An arginine stands out at this site, a long, positively charged side chain on a loop in a patch rich in aromatic rings. It belongs to a DUF551 domain-containing protein from Morganellaceae, and the binder facing it is a nanobody. Every structure and outcome here comes from computational prediction, with nothing measured.

The target: MQGANWVKCSEKNPERVKFILFYAGGETHAGWMLEEGCGFYSIKISKWFDYSDVTYWCDLPLPPTPEGE

The starting nanobody: DVQLVESGGGLVQAGGSLGLSCAASGTISNILAVGWYRQAPGKQREMVATSLVGDSDKYADSAKGRFTISRDNAKNTVYLQMNSLKPEDTAVYYCNYVRLVSPSGAEDYWGQGTQVTVSS

This is the structural model for those sequences.
């Protein structure tokens, strides 16, 4: 996975229901955000984080291109 | 194929109450969230109430204490009880389902909307 430009939630929110990475609880999670009043869903733990508990997010990198094509 | 049908909208006097319902026709599985949104003329659509699977219900500040979301999962139906209505609550109300469609994908489903008009 290539490095990503992490974005502070205070500066910009991710697009609604877009698959992203986010940082919460000292760990990186993958999932989605709804509205600020709802928060972020983590696939890893099958739980929601309140919006205020998430500090950074980033887009996922593009899928790798198969070698030899 | 899933279709969402809202009902219960109409004209009500300020201070009155309305109950909205949203029935899903078809199969909905792997639900992550179910909610109610509204859009008034000239404004952006806003969240009113959302039932998060595995968490507490969430409400917009404008709805807290007056509106209550509830679900009947056996009927694939979500409800919004609206009390103490104000003219500012006038809007088209939409229901929304968010579900997991793959290990890394989720999808939104939206109803066609039901008009709520609160007269002073």

Numbering runs sequentially along each chain, with no antibody scheme. The arginine is the target's Arg16, met by the binder's Tyr37, Asn96, Asp108 and Trp110. The target's Trp32 touches the binder's CDR1 and CDR3 loops, while its Trp48 touches CDR1 and CDR2. Each step makes swaps in the baseline, the best design so far.

There is reason to expect that G105V strengthens binding. This CDR3 position only grazes the target's Trp32, before and after, though the binder's Asp108 gains contact with target Val17. Valine may help indirectly by stiffening the loop. It joins the baseline.

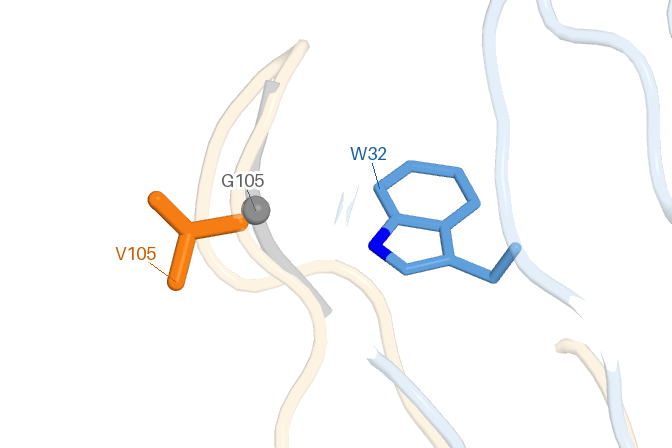
G105V near target Trp32, with the old side chain gray, the new one orange and target residues blue. Dashes in these pictures mark polar contacts in a single prediction; the description keeps to bonds found in a majority of the models.

The model suggests that A33P/V98L/S104D leaves affinity far lower. In CDR1, Pro33 adds target Leu34 to alanine's contact with Trp48. In CDR3, Leu98 reaches target Trp32 as well as Val17, but Asp104 mostly loses serine's contact with target Phe19. A charge may sit poorly by that ring, though no single swap can be blamed. The baseline stays.

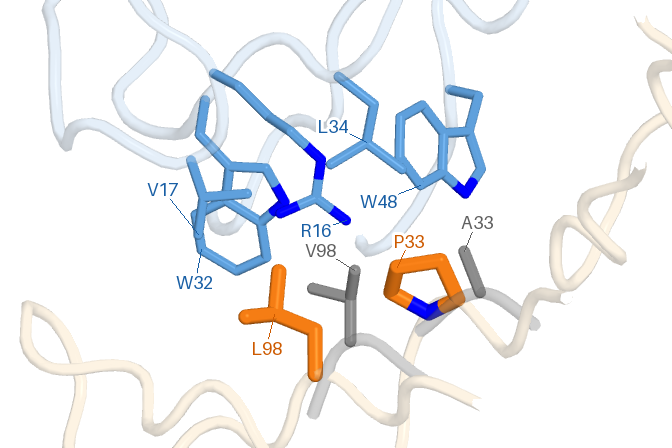
V98L and A33P with target Arg16, Val17, Trp32, Leu34 and Trp48.

The sequence containing A106D/D108I is predicted to bind much more loosely, and is dropped. No reliable complex emerges, so only the old CDR3 contacts offer clues: Ala106 lay against target Trp32, and Asp108 formed a salt bridge with target Arg16. The swaps plausibly mismatch both, putting charge by a ring and hydrocarbon by a charge.

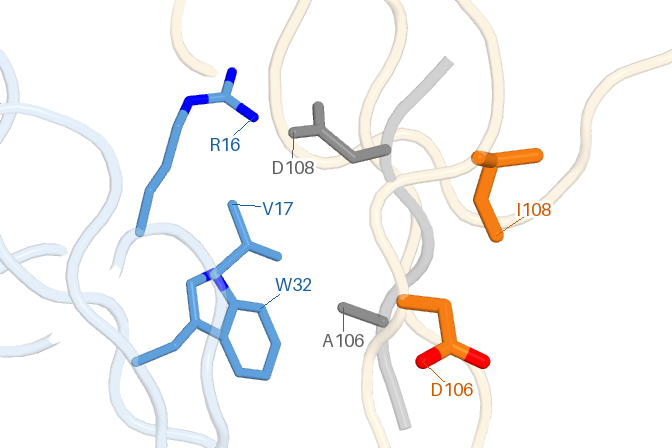
D108I and A106D with target Arg16, Val17 and Trp32.

The predicted effect of D55S is neutral. Serine keeps this CDR2 position against target Trp48 and removes a negative charge near target Asp50. That repulsion seems to cost little, and Asp55 stays.

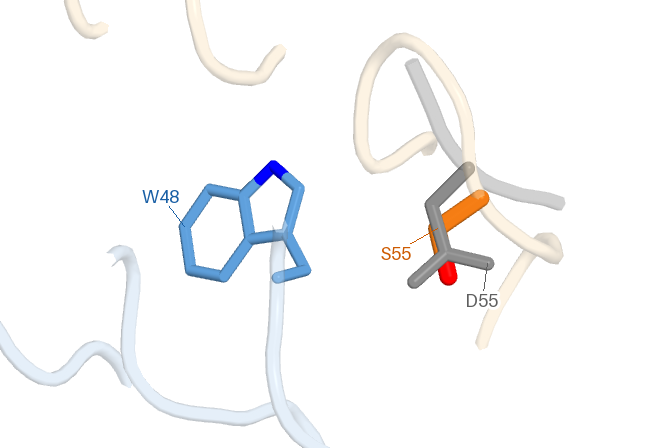
D55S beside target Trp48.

We can expect L32D/N96Y/S104P to weaken binding greatly. The binder's Leu32 covered target Trp32 and Tyr41, its Asn96 hydrogen-bonded to Arg16, and its Ser104 touched Phe19. The variant cannot be placed with confidence and is set aside. Burying aspartate against aromatic rings is one possible cost among several.

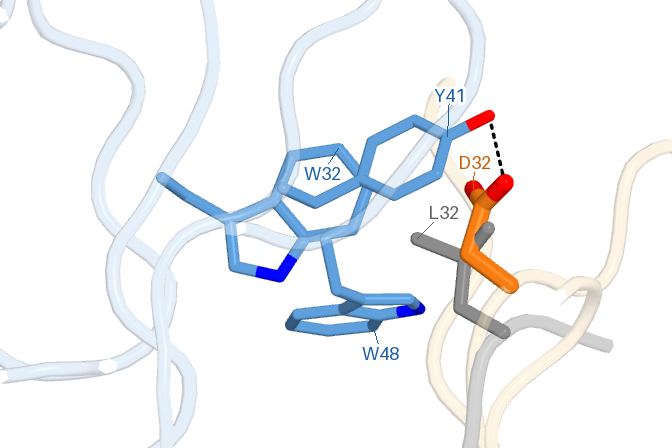
L32D with target Trp32, Tyr41 and Trp48.

The model puts affinity higher with I28V/G54N. Position 28 in CDR1 has no lasting target contact either way. Gly54 in CDR2 had none either, but asparagine hydrogen-bonds to the backbone of target Ser46. The binder's Val53 also gains target Tyr41, and its Val98 gains Leu34. The new bond is a tempting explanation, though the swaps are not separated. Both enter the baseline.

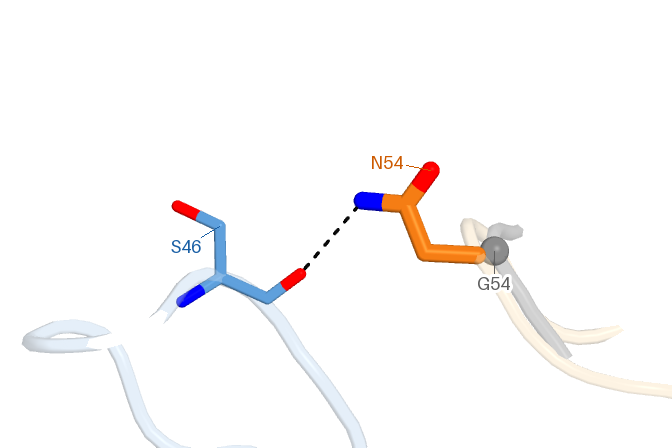
G54N beside target Ser46.

A nanobody carrying D55R/D108W is predicted to bind far more loosely. Arg55 stays against target Trp48 and forms salt bridges with target Asp50 and Asp53. Trp108 touches target Val17 and Leu34 but gives up the salt bridge to Arg16, and the binder's Tyr37 loses its hydrogen bond there too. The new charge pairs apparently cannot make up for the losses, and neither swap is kept.

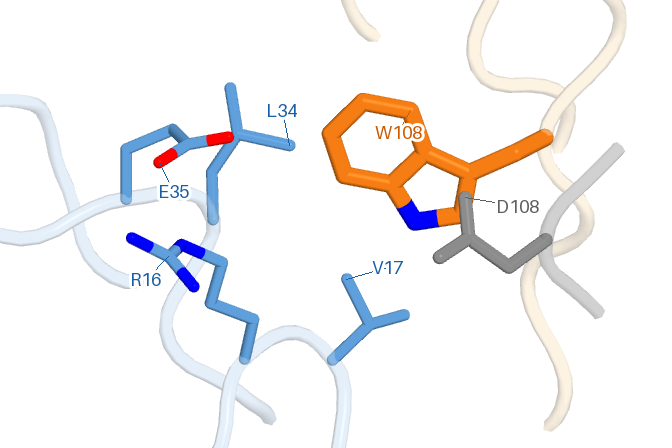
D108W with target Arg16, Val17, Leu34 and Glu35.

The computed effect of D55S/S104T is neutral. Ser55 again keeps target Trp48 while shedding the repulsion with Asp50, and Thr104 meets target Phe19 as serine did. Both small hydroxyl side chains seem tolerated, but the baseline is unchanged.

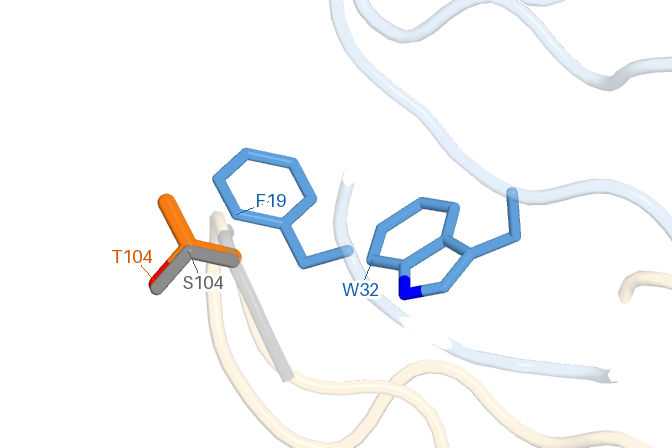
S104T with target Phe19 and Trp32.

There is reason to expect much weaker binding from A33Y. In this baseline, the binder's Ala33 only brushes target Leu34 and Trp48. Tyrosine presses on both and on Cys38, while the binder's framework Met47 loses target Glu35. The ring probably crowds a space suited to a methyl group, so alanine stays.

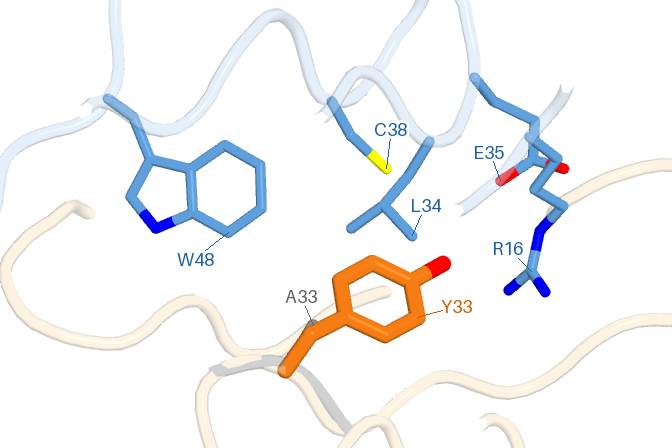
A33Y with target Arg16, Leu34, Glu35, Cys38 and Trp48.

The model suggests that A33G/N54G/V105I lowers affinity sharply. Gly33 loses its light touch on target Trp48, Gly54 gives up the bond to target Ser46, and Ile105 skims target Trp32 just as valine did. Binder contacts with target Gly37 and Tyr41 also vanish. The glycines may leave the loops too flexible and the interface underfilled. None of the swaps carries forward.

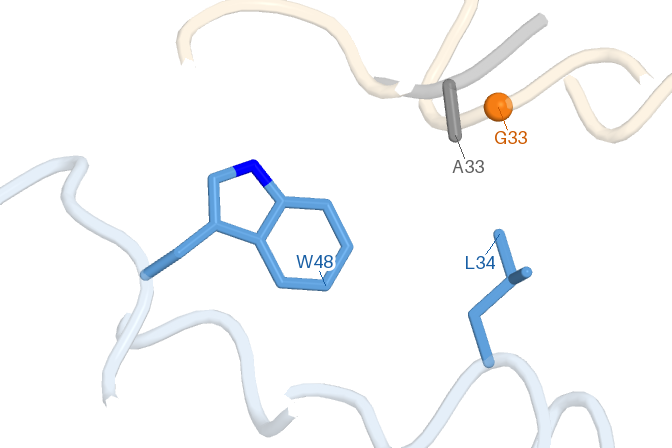
A33G with target Leu34 and Trp48.

The T50R/L52V sequence is predicted to bind much less tightly, and is discarded. In CDR2, Arg50 keeps threonine's contact with target Cys38, adds Leu34 and forms a salt bridge with Glu35. The shorter Val52 holds target Trp48 but loses Cys38, and the binder's Met47 and Lys58 come away from target Gly37. The new bridge may come at the price of a close fit.

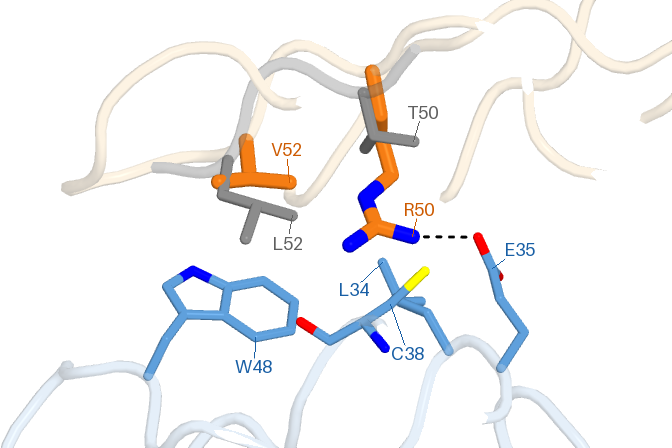
T50R and L52V with target Leu34, Glu35, Cys38 and Trp48.

The modelled effect of L32H/V53L is strongly detrimental. The binder's His32 still meets target Trp32 and Tyr41, though it is more polar than leucine. Leu53 keeps the backbone hydrogen bond to target Trp48 but loses valine's contact with Tyr41, and the binder's Val98 leaves target Leu34. The original residues seem to suit this aromatic patch better, and they remain.

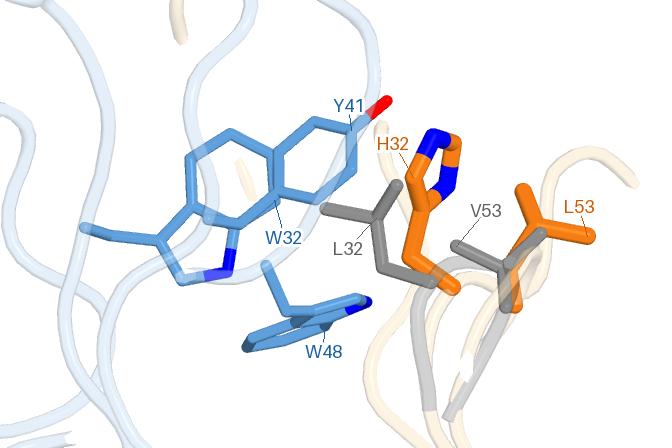
L32H and V53L with target Trp32, Tyr41 and Trp48.

We can expect N96V to weaken binding. The binder's Asn96 hydrogen-bonds to target Arg16, whereas valine has no side-chain oxygen to offer and hardly reaches it. The binder's Trp110 loses Arg16 as well. This lone swap suggests that the arginine needs a polar partner here, and asparagine is retained.

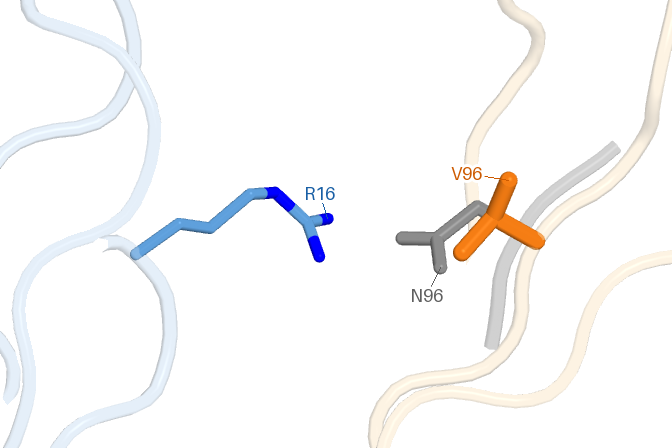
N96V beside target Arg16.

The model suggests that T50M/D108W reduces affinity. The binder's Met50 touches target Cys38 as threonine did. Trp108 lies against target Arg16, Val17 and Leu34, but the salt bridge is gone, as are the hydrogen bonds to Arg16 from the binder's Tyr37 and Asn96. Bulk seems a poor substitute for that polar network, and the baseline holds.

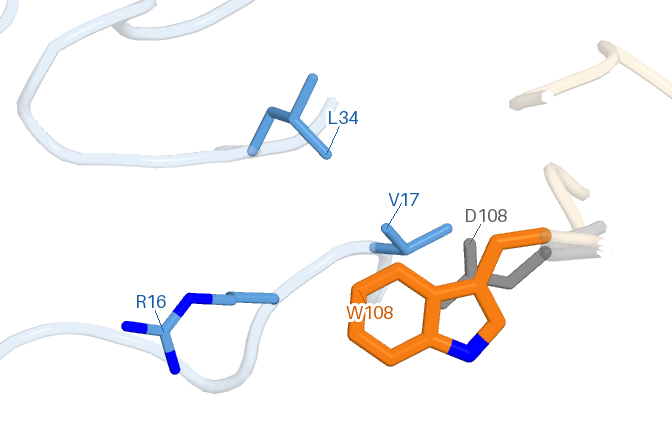
D108W with target Arg16, Val17 and Leu34.

The sequence containing L52Y/N54R/D108H is predicted to bind far more loosely, and is left behind. Its position on the target is uncertain, so there are no new contacts to read. The swaps replace the leucine against target Cys38 and Trp48, the asparagine bonded to Ser46 and the aspartate paired with Arg16. Any of these could matter.

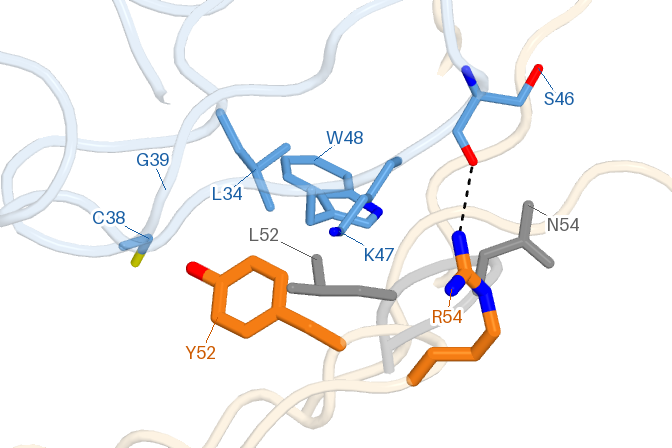
L52Y and N54R with target Leu34, Cys38, Gly39, Ser46, Lys47 and Trp48.

The predicted effect of D55S/S56P/L100R is favorable. Ser55 now hydrogen-bonds to the backbone of target Trp48, as does the binder's Leu32, while its Val53 loses that bond. Like the serine it replaces, Pro56 makes no steady contact, but it may stiffen CDR2. In CDR3, Arg100 keeps leucine's contact with target Trp32 and also reaches Ile43, and arginine's long, flat-tipped side chain often suits an aromatic neighbor. Since D55S was neutral earlier, the gain probably involves the other swaps or the combination. All three are kept.

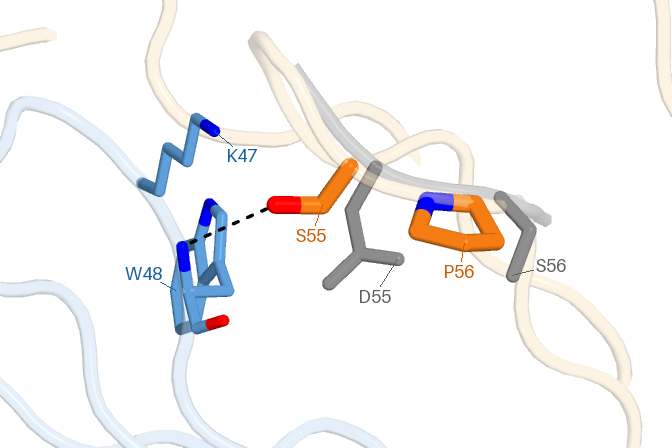
D55S and S56P with target Lys47 and Trp48.

The best design overall carries I28V/G54N/D55S/S56P/L100R/G105V. It has a confidently modelled interface and is predicted to bind far better than the start.

Its sequence: DVQLVESGGGLVQAGGSLGLSCAASGTVSNILAVGWYRQAPGKQREMVATSLVNSPDKYADSAKGRFTISRDNAKNTVYLQMNSLKPEDTAVYYCNYVRRVSPSVAEDYWGQGTQVTVSS

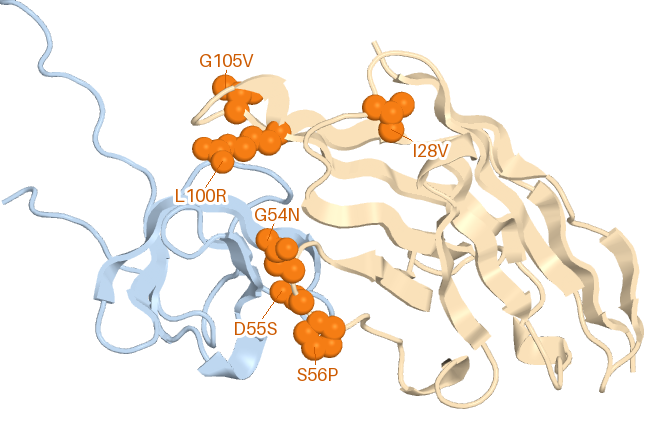
The whole final complex, with the target pale blue, the binder pale orange and the side chains that differ from the start as orange spheres.

The predictions favor a binder that surrounds target Arg16 with oxygen-bearing partners: Asp108, Asn96 and Tyr37, with Trp110 alongside. Every design that replaces Asp108 or Asn96 fares worse, although only Asn96 is changed alone.

On the target's aromatic patch, they favor Leu32 against Trp32 and Tyr41, supported by the binder's Val53, Ala106 and Arg100, with valine over glycine at nearby position 105. Binder position 104 accepts serine or threonine beside target Phe19. Around target Cys38 and Trp48, the preference is for a snug fit from Ala33, Thr50 and Leu52, while the binder's Asn54 and Ser55 offer hydrogen bonds to the target backbone.

The predictions argue against a bulky ring at binder position 33 and, less directly, against aspartates facing the target's aromatic rings or new salt bridges gained at the expense of existing contacts.